Editing a nanobody against a VapC45 protein

The target is a VapC45 PIN-like domain-containing protein from Hyphomicrobiales, possibly just one domain of it. The site is a largely helical surface with adjoining loops.

Target sequence: MKLLVDHNLSPAIARALQPLYPDHTFQALKDRFPPDTSDVDWMTELDRESGWAVLTKDLRIQSRPHERLALDRSKIVFFFLEGAWRKYSVPEAAARLIRLVPLMAKTVDIADRGRFALPINAGSKLRPHRD

Starting nanobody: DVQLQESGGGSVQAGGSLTLSCTASGLTFRRYIMGWYRQAPGKERELIATIASRGFAVYKDSVQGRFIITRDNTGDNTKSTVTLQMNRLKPEDTAVYYCNTLNRDTGEETWGQGTRVTVSS

On the target, loop residues D36, T37 and S38 lead into helical V40, D41 and T44, while loop residue R64 precedes helical P65, H66, E67, L69, A70 and R73. Numbering is sequential along each chain, with no antibody scheme. All structures and outcomes here are computed, and none is a laboratory measurement.

Each variant is compared with the template, the best design so far, which changes only when a variant improves on it. Edits are always in the binder.

Problem 1. What happens when A52T and Y59L are made together in CDR2?

Solution. The variant is predicted to bind far worse. In the template, A52 rests against target V40 and D41, and the backbone of Y59 hydrogen-bonds to target R73. The variant has no reliable docked position, so neither edit can be singled out.

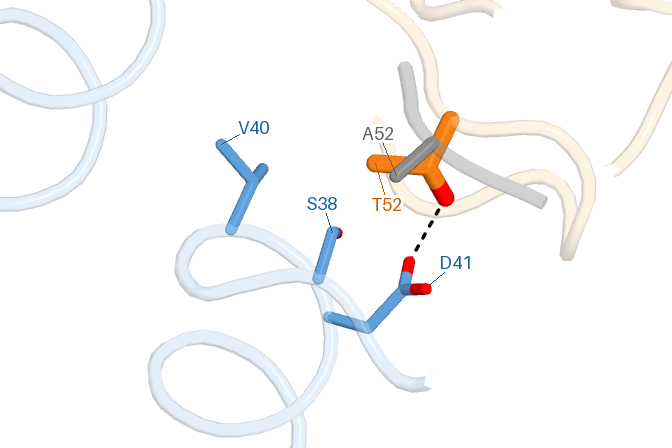
A52T beside target S38, V40 and D41, with the old side chain gray, the new one orange and target residues blue. In every panel, a dashed line is a polar contact in that particular model; the text goes by what most predictions agree on, which may be fewer bonds.

Problem 2. How does F56W, a larger aromatic in CDR2, fare?

Solution. Predicted binding is about the same. F56 lies against target T44, E45 and R48, and tryptophan keeps T44 and R48. The extra ring area seems to add nothing useful.

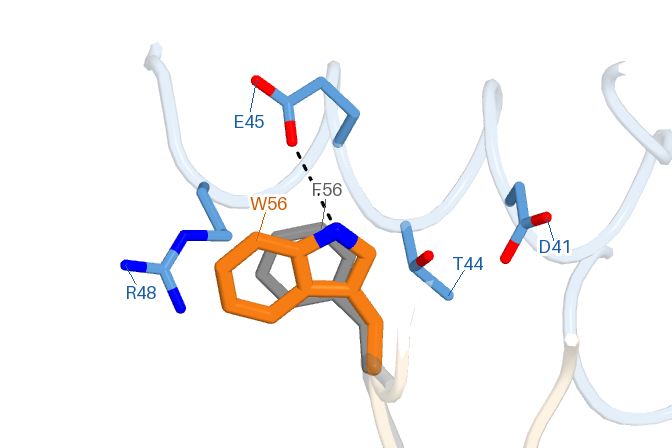
F56W with target D41, T44, E45 and R48.

Problem 3. What does N100Y do in CDR3?

Solution. It is predicted to bind far worse. N100 hydrogen-bonds to target H66, whereas with tyrosine the complex has no convincing arrangement. A long aromatic probably cannot reproduce the short amide's fit.

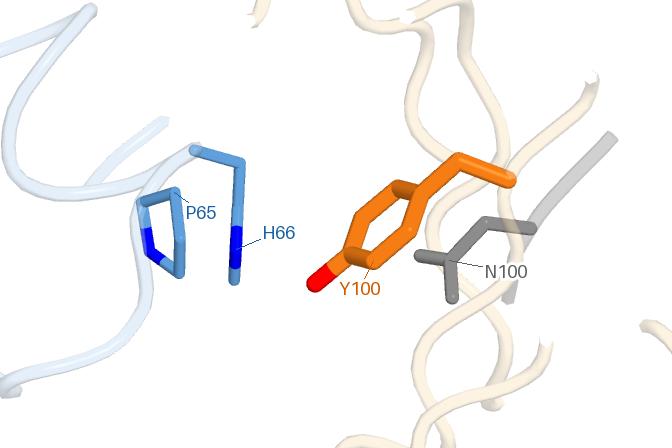
N100Y near target P65 and H66.

Problem 4. What follows from L102E, which adds an acid to CDR3?

Solution. This variant is predicted to bind better and becomes the template. Like leucine, glutamate lies against target R64 and H66, and the backbone of binder D105 now hydrogen-bonds to R64. An acid may suit the arginine's neighborhood, even though the like charge of target E67 is close.

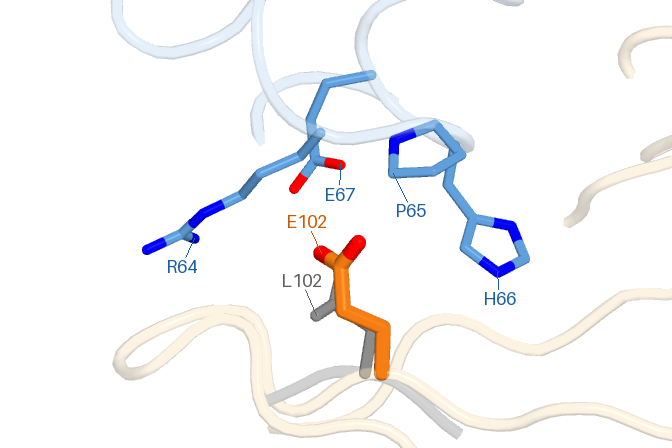
L102E among target R64, P65, H66 and E67.

Problem 5. What about N100L in CDR3?

Solution. The prediction is for far worse binding. Leucine is near asparagine in size but cannot make its hydrogen bond to target H66, and no dependable complex emerges. Together with N100Y, this suggests a need for both compactness and polarity.

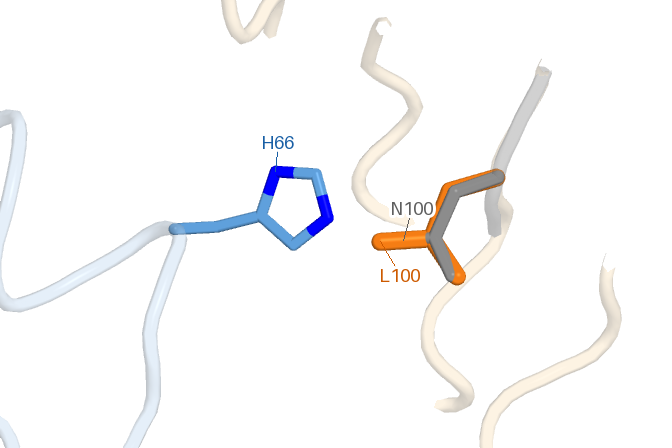
N100L near target H66, with the variant laid onto the earlier design's pose.

Problem 6. How do R54N in CDR2 and D105P in CDR3 fare together?

Solution. The pair is predicted to bind far worse. R54 lies against target D41, hydrogen-bonds to it through the backbone and forms a salt bridge with target E45, while asparagine only grazes that helix. P105 loses the backbone bond to target R64. Binder E102 gains a salt bridge with R64, but binder R104 now sits near that like charge and loses its bond to the backbone of target D36. Lost charge, proline's rigidity or both could be responsible.

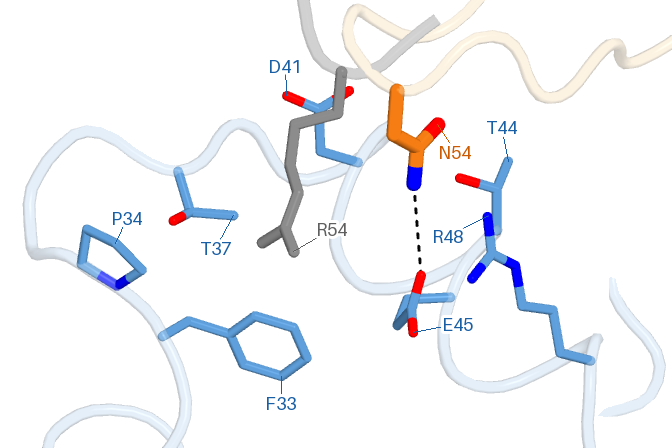
R54N with target residues including T37, D41, T44 and E45.

Problem 7. What is the effect of E102H in CDR3?

Solution. Histidine is predicted to bind worse. It still lies against target R64 and H66 and removes the like-charge pairing with E67, but the backbone of binder S53 loses its bond to target D41. Since leucine also trails glutamate, the negative charge probably helps on balance.

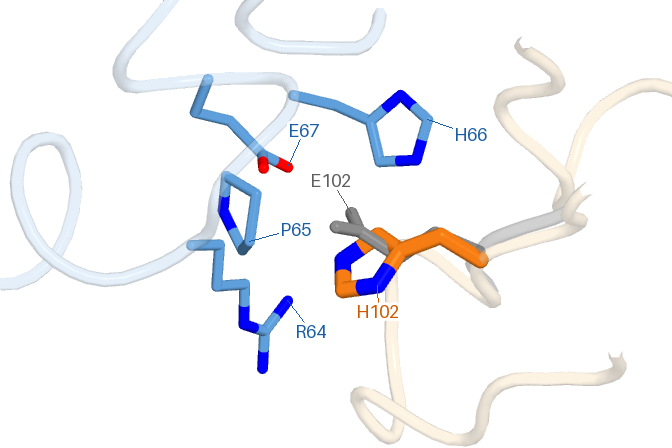
E102H among target R64, P65, H66 and E67.

Problem 8. How does F56Y in CDR2 compare?

Solution. Predicted binding hardly changes. Both rings rest on target T44 and R48, and the added hydroxyl finds no hydrogen-bond partner on the target.

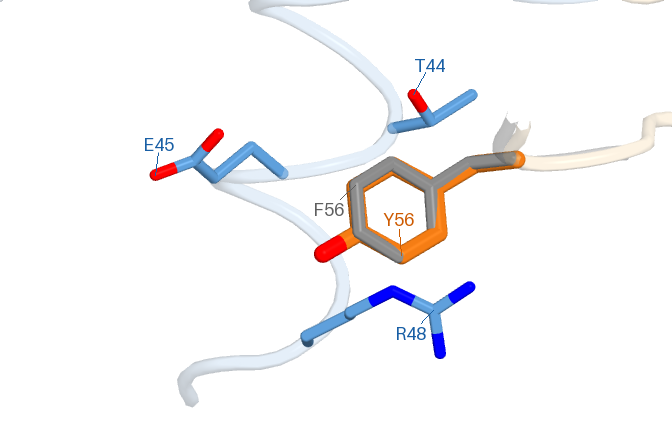
F56Y beside target T44, E45 and R48.

Problem 9. What comes of combining T50V in CDR2 with D105L in CDR3?

Solution. The combination is predicted to bind worse. Valine has threonine's shape without its hydroxyl, so it still touches target H66 but loses the hydrogen bond, along with contact to L69. L105 gives up the backbone bond to target R64, and binder R54 loses its hold on target D41. New bonds from binder Y37 to H66 and binder R31 to target D36 apparently fail to compensate. The two edits' shares cannot be separated.

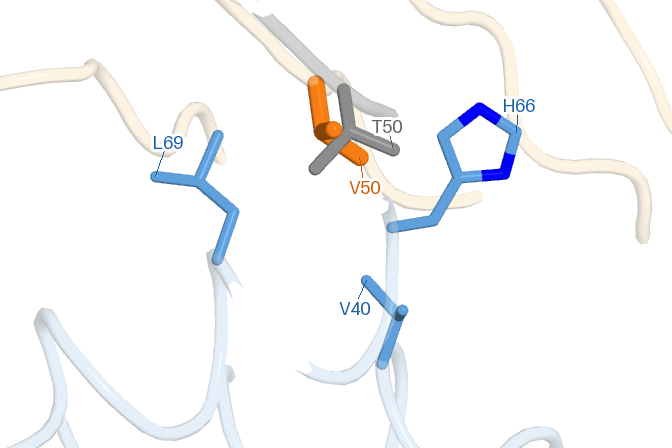
T50V with target V40, H66 and L69.

Problem 10. What does N103D do in CDR3?

Solution. The variant is predicted to bind about as well as the template. Either side chain only brushes target R64, so the new charge seems to have little to act on. Some hydrogen bonds shift elsewhere, with no clear net effect.

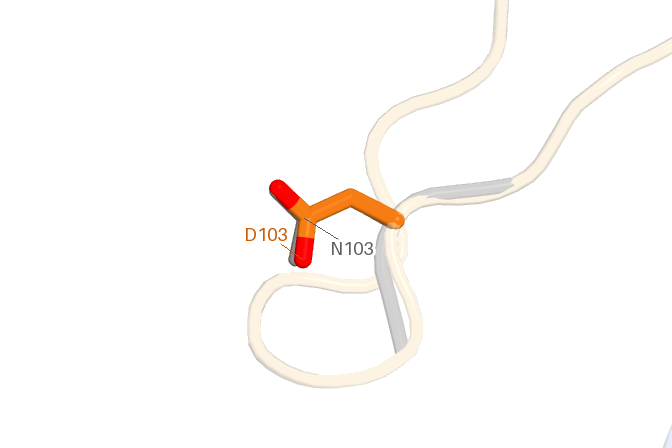
N103D, with no target residue close enough to be drawn.

Problem 11. What happens with G35T at the end of CDR1?

Solution. Far worse binding is predicted. G35 has only a glancing contact with target H66, yet threonine leaves the binder with no credible docking. Contacts alone do not explain this, though a branched side chain might crowd H66 or the nanobody's own fold.

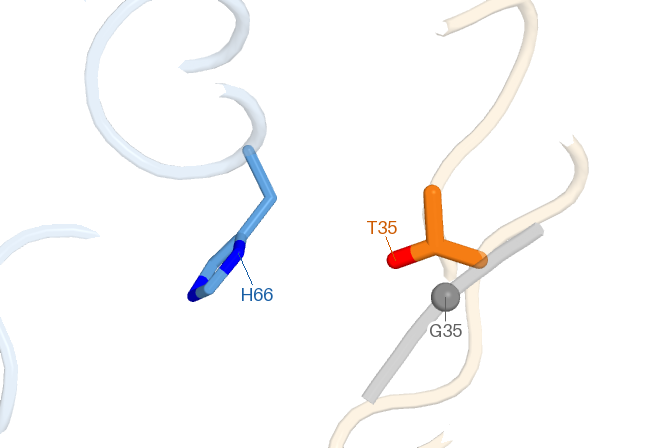
G35T near target H66.

Problem 12. How does F56S, a small polar residue in CDR2, fare?

Solution. Serine is predicted to bind better, and the template takes it on. The ring rests on target T44 and R48, whereas serine keeps T44 and lies against D41, hydrogen-bonding to it. Binder T50 gains contact with target V40, although other contacts go, including the backbone bond from binder S53 to D41. A short hydroxyl near this acid appears more useful than any of the three aromatics.

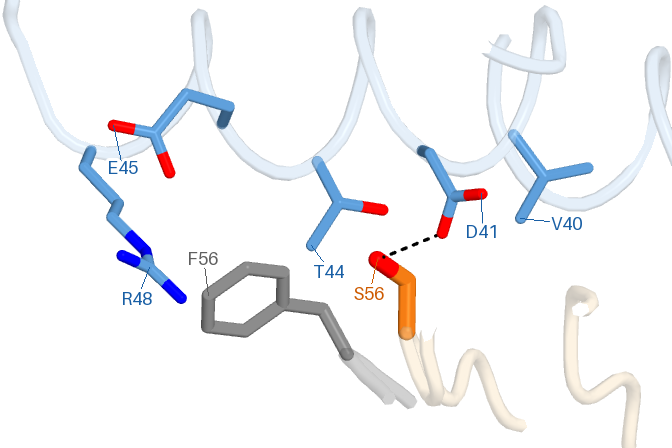
F56S with target V40, D41, T44, E45 and R48.

Problem 13. What is the effect of T106K in CDR3?

Solution. Predicted binding stays level. Threonine and lysine both merely skim target R64, probably too loosely for the added positive charge to matter.

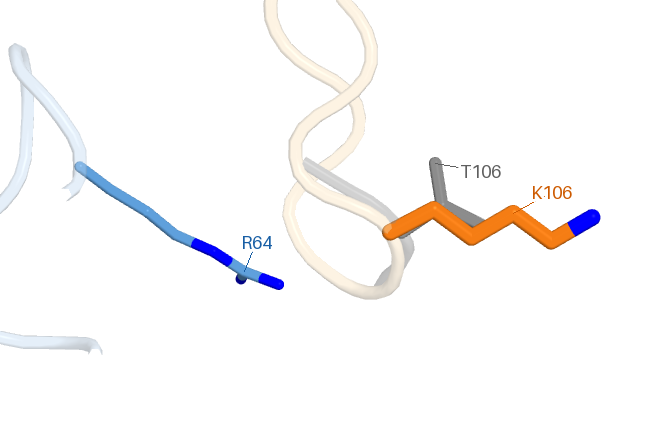
T106K near target R64.

Problem 14. And D105E, a longer acid in CDR3?

Solution. No real change in binding is predicted. Both acids sit at the fringe of target R60 and R64, and the extra reach yields no salt bridge.

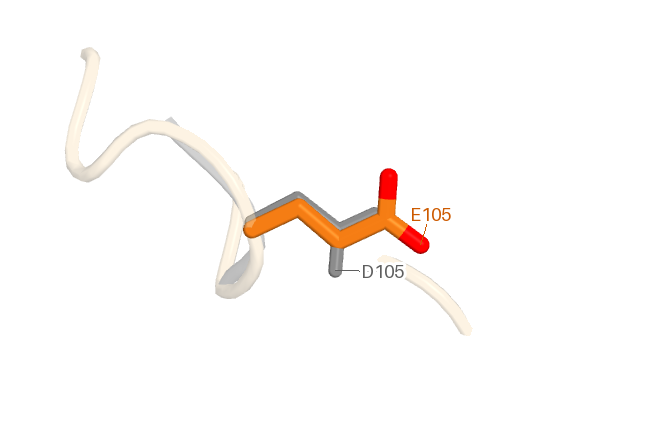
D105E, with no target residue near enough to be shown.

Problem 15. What follows from S56L in CDR2 together with E102N in CDR3?

Solution. This variant is predicted to bind far worse, and no trustworthy complex forms in the model. Leucine removes the hydroxyl that bonds to target D41, and asparagine removes the charge beside target R64. Both losses plausibly matter, but neither is isolated.

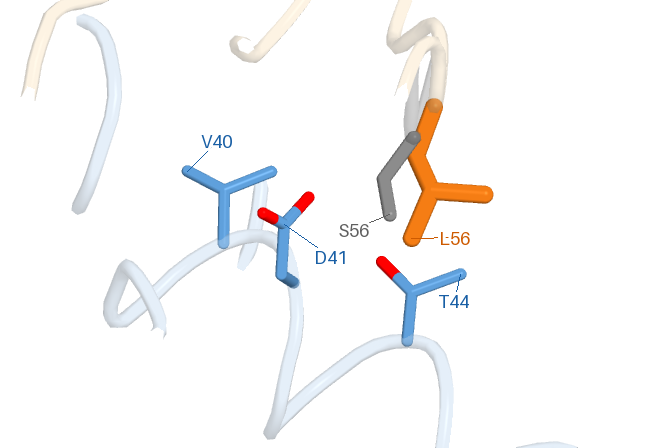
S56L beside target V40, D41 and T44.

Problem 16. How do I33L in CDR1 and A52T in CDR2 fare together?

Solution. They are predicted to bind better, and both enter the template. I33 touches target H66, and leucine reaches V40 as well. A52 touches V40, and threonine adds contact and a hydrogen bond with target D41. Binder R31 gains a salt bridge with target D36, while the backbone of binder R54 loses its bond to D41. Credit belongs to the pair. A52T is also in the first variant, so that setback may reflect Y59L or the different surrounding residues.

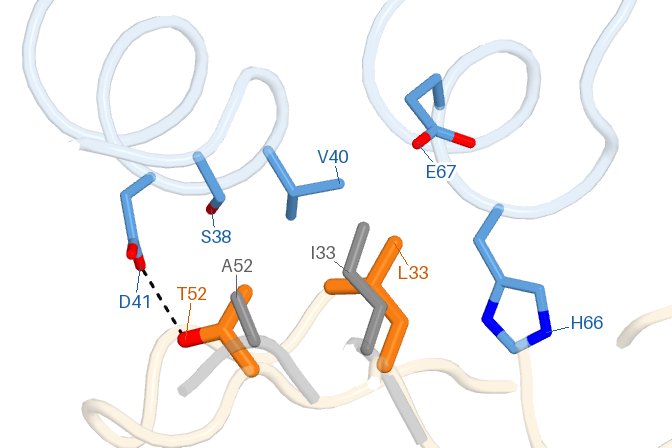
A52T and I33L with target S38, V40, D41, H66 and E67.

Problem 17. What does R54F do in CDR2?

Solution. Phenylalanine is predicted to bind worse. It lies against target D41 as arginine does, but binder R31 and R104 both lose their salt bridges with target D36. A positive side chain may help hold the binder against this acidic patch.

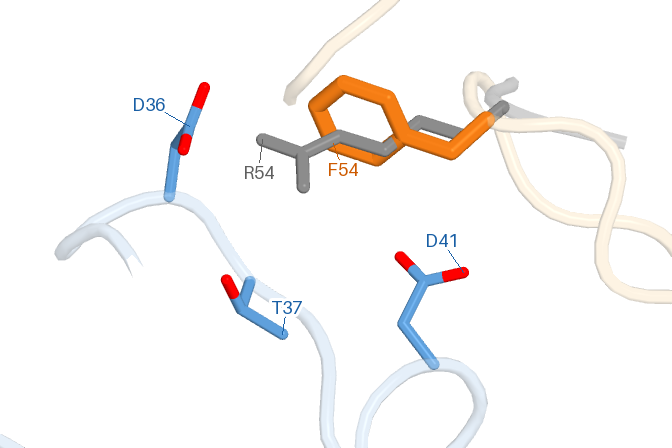
R54F near target D36, T37 and D41.

The best design overall carries I33L, A52T, F56S and L102E. It is predicted to bind far better than the starting nanobody, and its interface is modelled with confidence.

Final sequence: DVQLQESGGGSVQAGGSLTLSCTASGLTFRRYLMGWYRQAPGKERELIATITSRGSAVYKDSVQGRFIITRDNTGDNTKSTVTLQMNRLKPEDTAVYYCNTENRDTGEETWGQGTRVTVSS

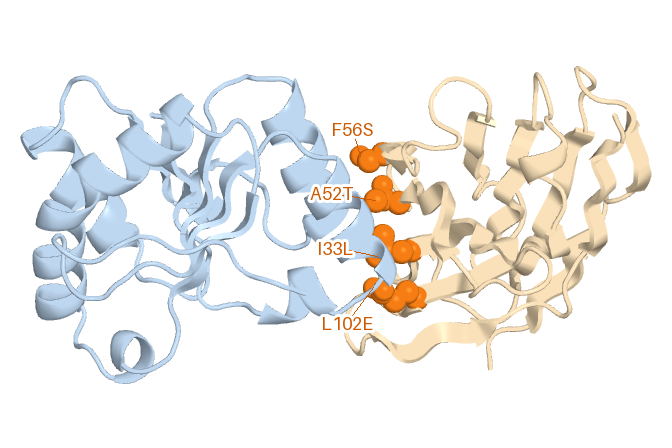
The whole final complex, with the target pale blue, the binder pale orange and side chains that differ from the start as orange spheres.

Around target H66, the predictions favor compact polar partners, binder T50 and N100, with a glycine at 35 and an acid at 102 beside target R64. At target V40 and D41, they favor leucine at 33 paired with threonine at 52, a small hydroxyl at 56 and arginine at 54. Binder R31 and R104 supply positive charge for target D36.

The modelled interface also rests on hydrophobic binder L47, against target P65, H66 and L69, and V58, against L69, A70 and R73. Binder D61 and the backbone of Y59 hold target R73. Of these four, only Y59 is edited, and never alone.

The predictions argue against bulky or nonpolar residues at 100, threonine at 35, leucine or histidine at 102, and an uncharged residue at 54. Proline or leucine at 105 and valine at 50 call for caution, though they appear only in paired edits. Swapping aromatics at 56, or making the polar substitutions tried at 103, 105 and 106, offers no predicted gain.